A binder for this site on a bacterial MarR family transcriptional regulator faced a mixed chemical problem. Nonpolar side chains lay among arginines and lysines on a largely helical surface, so covering the former meant accommodating the positive charges of the latter.

Target sequence: MPKDDDILLDLNQFFPYQLSILAQQVTEFIAKIYEKHGLTRTDWRVLAAVGFHGEISARDICKFTRLEKMPVSRAIAKLIRAGLLLQHPGSLDRRTNVLNLTSEGAKVHQHIIPLVKAQEERLLEGLSTQEREQLKALTVKLGQQLEVATK

Starting minibinder, 93 residues: GDEEVLEEELREFLEEADGMTDAELDEFDLALAIFIEINADDDPNFLANFPYARELAQVLEDFLRDNPEPGPEDEAEVLRKQRRVRDKYAGRF

In silico complex, binder last:
């Protein structure tokens, strides 16, 4: 038996740990889709960010995806050499390089989107409409609280 | 602290190039140039504090200025220049 002043932490009942494990499981479940196309998680998130924004700098990709600079840099280089991205001086600021999808990159992106959306539906199919809305709202609420609480 | 971590990251990045094929070096040099660009955009003092990053950035800036519509030979030239800068600094860490 623990002593009177011992404090124990059961990780399986610790919400930050539970959330971390769930996030890993969700990530792996979605990854099955884009991995079939030879894309890592970083590769896919970079490709998706460019496809969503249309024209975006490498710095802004890091900011929007919250991915680290080195992995993003490697993914961008890989995708350029694979013919899926191109880099050029920006339309608004020619001193800043920006990225766009090539025609082949757009094809890959458009092919994967419905597949990851179908996988998201499979992820959520055991939840009622109300449970999905509550989960989304609580996730946003907690994220906003953390932004205020940090610094 | 942050400068020391970034310098070590760049050092490890540059040392990774040993033993790469020409095709691997081409992709690697592009990744390095992009990494430097991201950091320079984030920190206005980045290039002043990292001479090898400043020299690489200058090669790219000159290339873009001199080649508004680059072809394959122009792209090969800038990669060769970037490789020279990488080789210049590779043994200095």
């Amino acid at each position: 038996m623990p002593k009177d002043d011992d404090i124990l932490l059961d990780l399986n009942q610790f919400f930050p740990y539970q959330l971390s494990i769930l996030a890993q499981q969700v990530t792996e479940f979605i990854a099955k889709i884009y991995e079939k196309h030879g894309l890592t998680r970083t590769d896919w998130r970079v490709l998706a960010a460019v496809g969503f924004h249309g024209e975006i700098s490498a710095r802004d990709i890091c900011k929007f995806t919250r991915l680290e600079k080195m992995p993003v840099s490697r993914a961008i280089a890989k995708l350029i050499r694979a013919g899926l991205l191109l880099q050029h001086p920006g339309s608004l600021d020619r001193r800043t390089n920006v990225l766009n999808l090539t025609s082949e990159g757009a094809k890959v992106h458009q092919h994967i989107i419905p597949l990851v959306k179908a996988q998201e539906e499979r992820l959520l199919e055991g939840l009622s409409t109300q449970e999905r809305e509550q989960l989304k709202a609580l996730t946003v609420k907690l994220g906003q609280q953390l932004e205020v609480a940090t610094k | 602290g942050d400068e020391e971590v970034l310098e070590e990251e760049l050092r490890e990045f540059l040392e990774e190039a040993d033993g790469m094929t020409d095709a691997e070096l081409d992709e690697f040099d592009l990744a390095l140039a992009i990494f430097i660009e991201i950091n320079a955009d984030d920190d206005p003092n980045f290039l002043a504090n990292f001479p090898y990053a400043r020299e690489l950035a200058q090669v790219l800036e000159d290339f873009l200025r001199d080649n508004p519509e680059p072809g394959p030979e122009d792209e090969a030239e800038v990669l060769r220049k970037q490789r020279r800068v990488r080789d210049k600094y590779a043994g200095r860490f």

All structures and binding outcomes described here were predicted computationally, not measured. At the start, the binder's second helix made most of the contacts, with help from F13 and E16 in its first helix. Each step was made from, and compared with, the best design so far.

Step 1 changed D to E at position 26 and F to I at position 35, both in the second helix. D26 had formed a salt bridge with target R81, while F35 lay against target K69 and M70 and made a backbone hydrogen bond to target S73. The variant ranked worse and was dropped. E26 kept the salt bridge and I35 touched the same three residues as F35, but the hydrogen bond was gone. A smaller, branched side chain may have fitted less well, although neither mutation was tested alone.

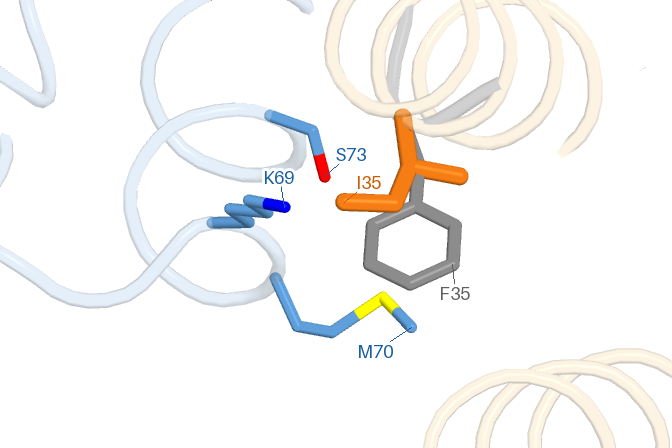
F to I at position 35, with the old side chain in gray, the new one in orange and target K69, M70 and S73 in blue. These views use one predicted model apiece and draw its polar contacts as dashes; the text follows the consensus of the predictions, so the two can differ.

Step 2 changed L to F at position 47, a loop residue with no persistent target contact. The result was expected to be a stronger binder and became the best design so far. F47 also stayed off the target, but binder L30 now reached target R81. The larger ring may have acted indirectly, by adjusting the binder's own packing.

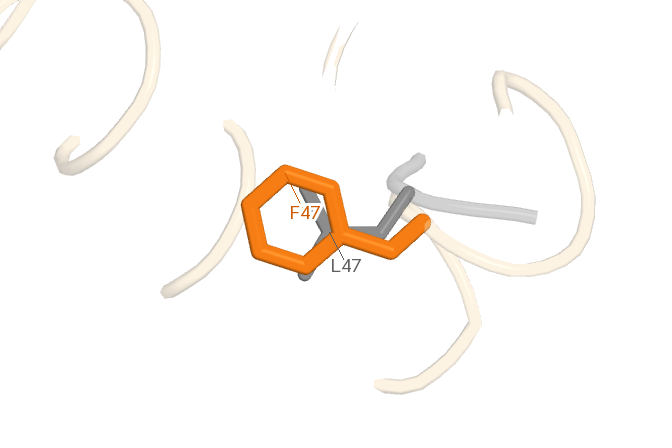
L to F at position 47, with no target residue near enough to draw.

In step 3, the mutation was A to D at position 33, a second-helix site that made no lasting contact with the target. It was expected to reduce affinity and was not kept. D33 found no target partner, and binder D26 lost its salt bridge and packing with target R81. Aspartate favors helices less than alanine does and may have disturbed this one.

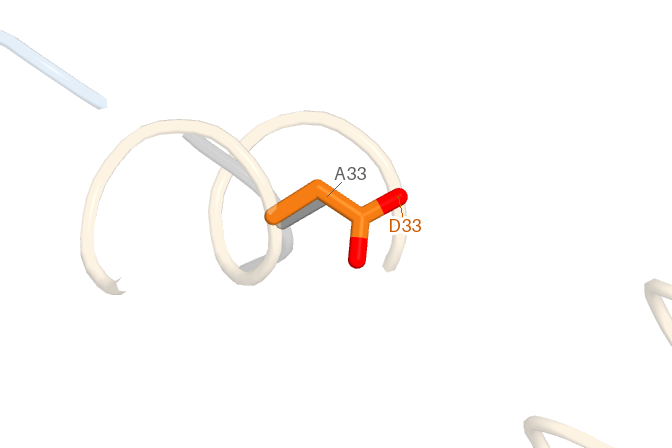
A to D at position 33, with no target residue within drawing range.

Step 4 changed D to E at both positions 26 and 42. D26 had paired with target R81, and D42, at the far end of the same helix, with target R59 and K69. This design ranked worse, so both aspartates stayed. E26 kept its salt bridge, whereas E42 bridged only to K69 while still touching R59, and binder L30 lost target R81. With the charges unchanged, the extra side-chain length was the likely cost at one or both sites.

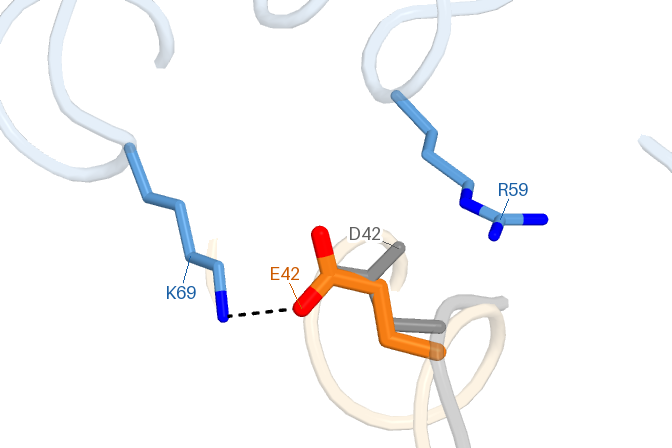
D to E at position 42, beside target R59 and K69.

Step 5 combined E to V at position 16 with I to V at position 34. E16 had formed a salt bridge with target R74, and I34, midway along the second helix, had rested on target S73, I76 and A77. The pair was expected to reduce affinity greatly and was discarded. V16 made no stable target contact, V34 no longer reached A77, and binder L30 lost target R81. Both the missing charge pair and the thinner nonpolar packing could have contributed.

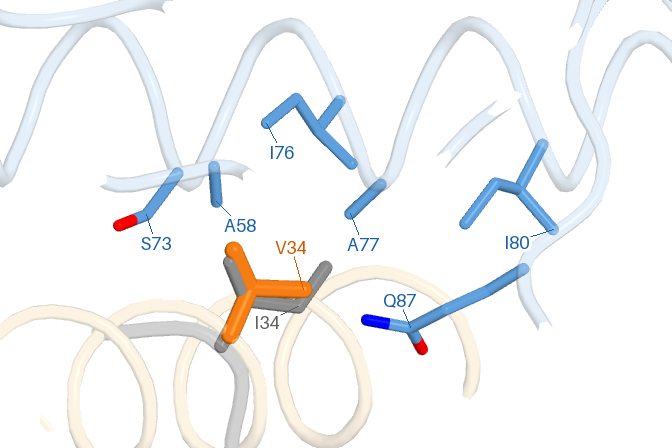
I to V at position 34, with target residues including S73, I76 and A77.

Step 6 changed E to L at positions 16 and 27. E16 had paired with target R74, and E27, early in the second helix, had lain against target A77 and K78. The variant ranked far worse and was set aside. The binder shifted, L16 left the target and L27 retained only A77. Binder D26 also lost target R81, and binder D42 its packing against target R59. Removing two acids plausibly weakened the match to this basic surface.

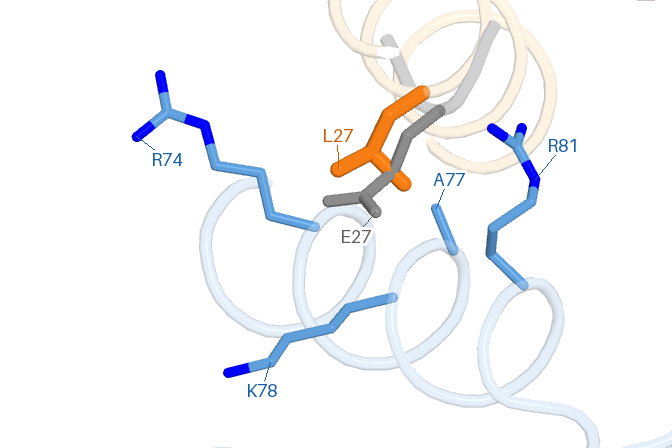
E to L at position 27, near target R74, A77, K78 and R81.

Step 7 changed E to Q at position 16 and E to P at position 27, again replacing the partners of target R74 and of target A77 and K78. A much weaker binder was predicted, and neither mutation was kept. Q16 held R74 through a hydrogen bond instead of a salt bridge, and P27 only grazed target A77 and R81. Binder L64 gained target Q87, while binder D26 lost packing against R81. Proline, lacking a backbone amide hydrogen, may have distorted the helix and compounded the loss of charge.

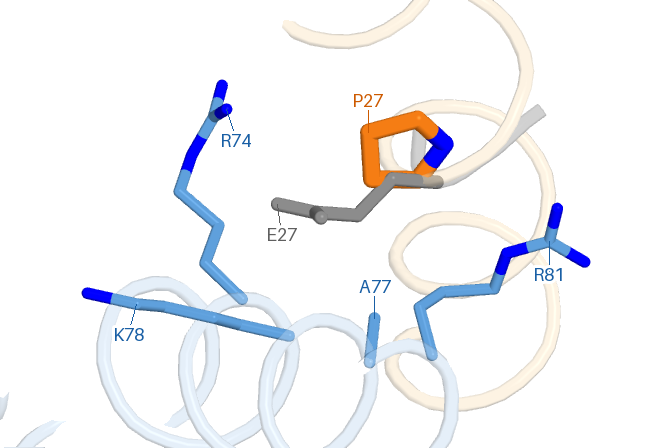
E to P at position 27, near target R74, A77, K78 and R81.

In step 8, E to D at position 16 accompanied I to R at position 34. E16 had bridged to target R74, and I34 had covered target S73, I76 and A77. The design ranked far worse and was rejected. It could not be placed reliably on the target, so no new contacts could be assigned. A long cation would be expected to suit a nonpolar patch ringed by positive charges poorly, though the shorter acid may also have mattered.

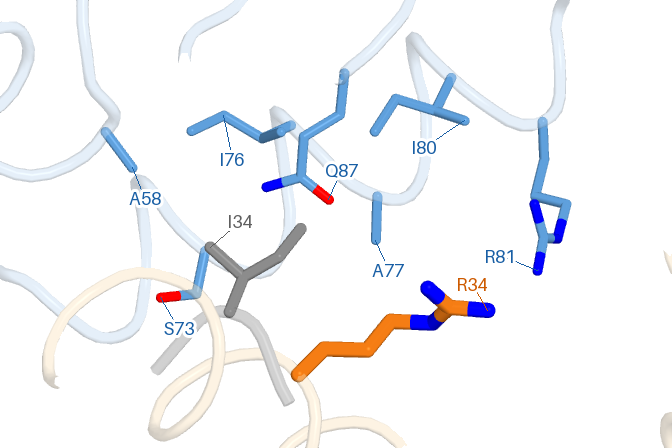
I to R at position 34, overlaid on the earlier design's pose, with target residues including S73, I76, A77 and I80.

Step 9 changed L to A at position 30, where the second helix met target A77, I80 and R81. This mutation was expected to reduce affinity, and leucine was retained. A30 merely brushed A77, and binder D26 lost its hold on R81. Leucine's bulk probably both covered the patch and supported the neighboring salt bridge.

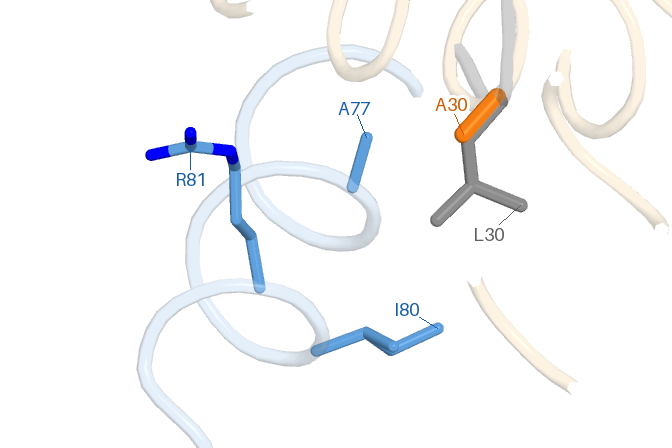
L to A at position 30, facing target A77, I80 and R81.

Step 10 changed D to I at position 42 and R to Q at position 92. D42 had formed salt bridges with target R59 and K69, whereas R92, in a loop, had no regular target contact. The variant ranked better, and both mutations were carried forward. Neither new residue engaged the target. Elsewhere, binder L64 gained target Q87 and N97, binder P68 gained target P89, and binder D26 lost packing against target R81. The new contacts, or the removal of a positive charge, may have outweighed the lost salt bridges.

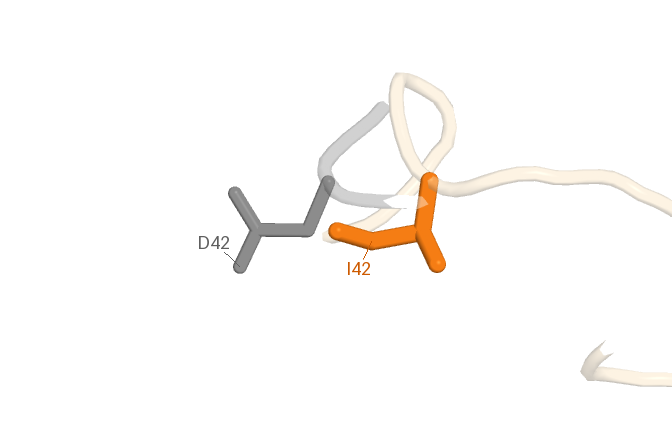
D to I at position 42, with the old binder overlaid on the new pose and no target residue near enough to draw.

Step 11 changed E to L at position 3, in the first helix, and I to D at position 42. Neither old residue had consistently touched the target. The result was expected to be a weaker binder and was dropped. D42 regained its bridges to target R59 and K69, L3 stayed off the target, and binder P68 lost target P89. Restoring the salt bridges was therefore not enough in this pairing, perhaps because an acid was lost at position 3.

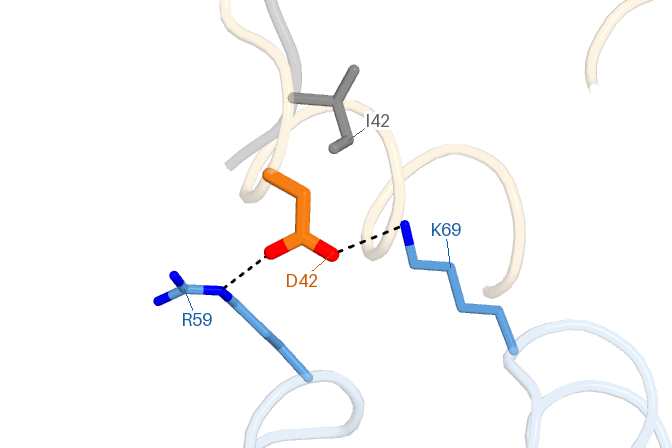
I to D at position 42, beside target R59 and K69, with the old binder overlaid on the new pose.

Step 12 paired A to G at position 23 with L to V at position 60. A23, in the second helix, had no stable target contact, and L60, in the third, had lightly touched target Q87. The design ranked far worse and was not kept. Contacts at both sites were unchanged, and binder P68 lost target P89, which hardly explained so large an effect. Both new residues favor helices less and may have destabilized the fold.

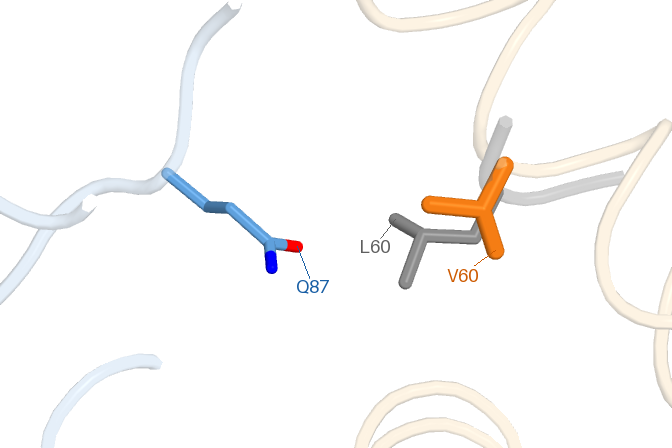
L to V at position 60, near target Q87.

Step 13 changed F to A at position 35, whose ring had lain against target K69 and M70 and which made a backbone hydrogen bond to target S73. The mutation was expected to reduce affinity sharply and was discarded. No reliable binding arrangement emerged. Because this mutation was made alone, it suggested that the ring was a principal anchor.

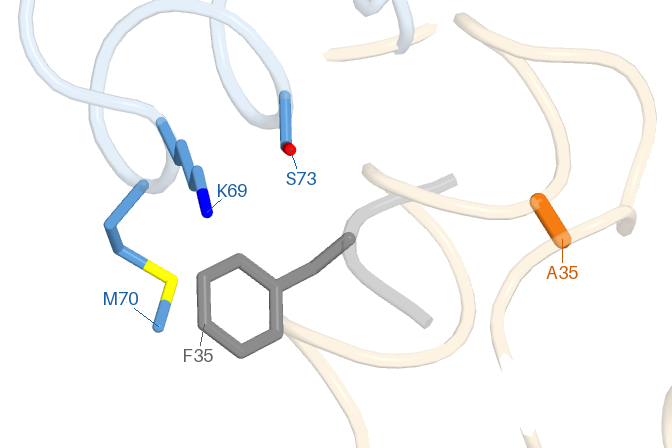
F to A at position 35, overlaid on the earlier design's pose, with target K69, M70 and S73.

Step 14 changed I to E at position 38 and L to Q at position 64. I38, in the second helix, had nestled among target A58, R59, C62 and K69, and L64, in the third, had rested on target Q87 and N97. This variant ranked far worse and was rejected. E38 kept only A58 and an existing backbone hydrogen bond to R59. Q64 hydrogen-bonded to Q87 and N97 and touched target P89, but binder F35 and E37 lost their hydrogen bonds to target S73 and Q87, respectively. Despite its basic neighbors, position 38 probably needed nonpolar packing more than charge, although its effect was not isolated.

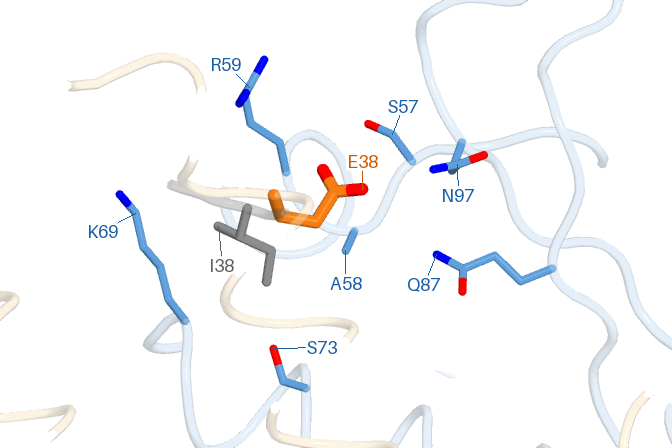
I to E at position 38, with target residues including A58, R59 and K69.

In step 15, F to Y at position 13 came with A to I at position 23. F13 had contacted target M70 and R74, while A23 had no target partner. The design was expected to be a much weaker binder and was set aside. Y13 only skimmed M70 and R74, and I23 remained off the target. Binder I42 gained target R59, but binder L64 and P68 lost target N97 and P89, respectively. Either the added hydroxyl or the bulk at position 23 could have disturbed the fit.

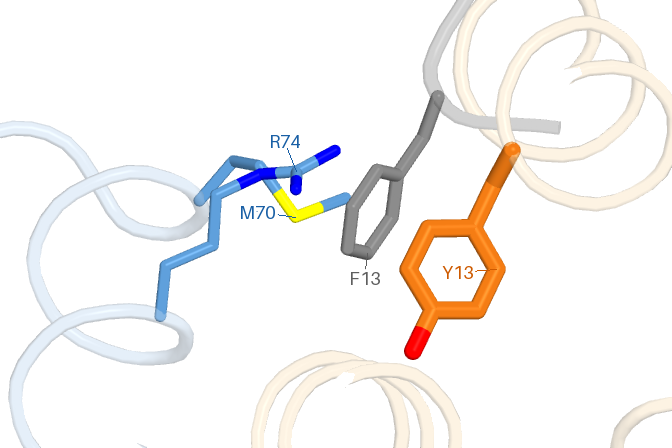
F to Y at position 13, beside target M70 and R74.

Step 16 changed L to Q at position 25, a second-helix residue without a lasting target contact. The variant ranked far worse, so leucine stayed. Q25 likewise made no such contact, and the interface offered no explanation. A polar side chain may have weakened the binder's hydrophobic core.

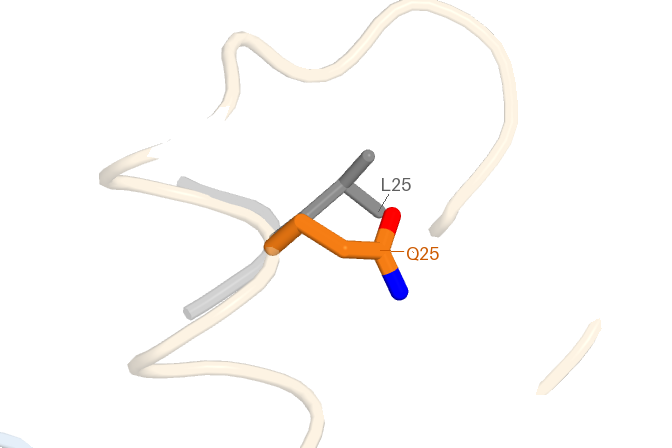
L to Q at position 25, with no target residue close enough to show.

Step 17 changed E to A at position 9 and I to D at position 42. E9, in the first helix, had lain against target M70, and I42 had no consistent target contact. Together the mutations were expected to enhance affinity, and both were kept. A9 scarcely touched M70, while D42 met target R59 and bridged to target K69. The binder shifted, bringing its D2 into a salt bridge with K69, its V5 onto M70 and its D26 against target R81. Binder F13 lost target M70 and R74, and binder E16 its bridge to R74. The smaller residue at position 9 may have let the first helix settle differently, but its contribution was not isolated.

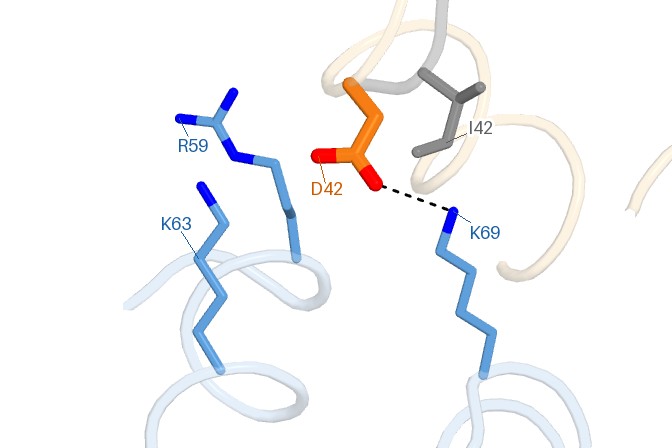
I to D at position 42, near target R59, K63 and K69, with the old binder overlaid on the new pose.

The design from step 17 was the best overall. It ranked far better than the start and had a confidently predicted interface. Its net mutations were E to A at position 9, L to F at position 47 and R to Q at position 92, with position 42 back to aspartate.

Final sequence: GDEEVLEEALREFLEEADGMTDAELDEFDLALAIFIEINADDDPNFFANFPYARELAQVLEDFLRDNPEPGPEDEAEVLRKQRRVRDKYAGQF

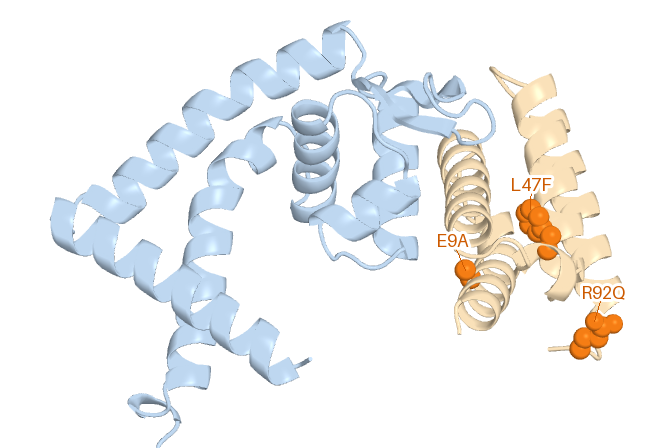
The whole final complex, with the target in pale blue, the binder in pale orange and side chains that differ from the start as orange spheres.

The predictions favored a binder helix with a nonpolar stripe: L30 on target A77, I80 and R81, I34 on target S73, I76 and A77, aromatic F35 on target K69 and M70, and I38 among target A58, R59, C62 and K69. Single mutations supported the need for bulk at positions 30 and 35, whereas the evidence for isoleucine at 34 and 38 came from paired ones. Polar residues bordered this stripe, with binder D26 at target R81, E27 at target A77 and K78, E37 at target Q87 and N97, N39 at target K69, and D41 and D42 at target R59. Individual salt bridges appeared more negotiable, since those of binder D42 and E16 each disappeared in a step that ranked better, although every pair of mutations that replaced E16 ranked far worse. Away from the interface, the predictions favored phenylalanine at position 47 and leucine at 25. They disfavored variants that shrank the stripe or put charge into it, and those that placed proline, glycine or aspartate at positions 27, 23 and 33, respectively, of the helix that carried it.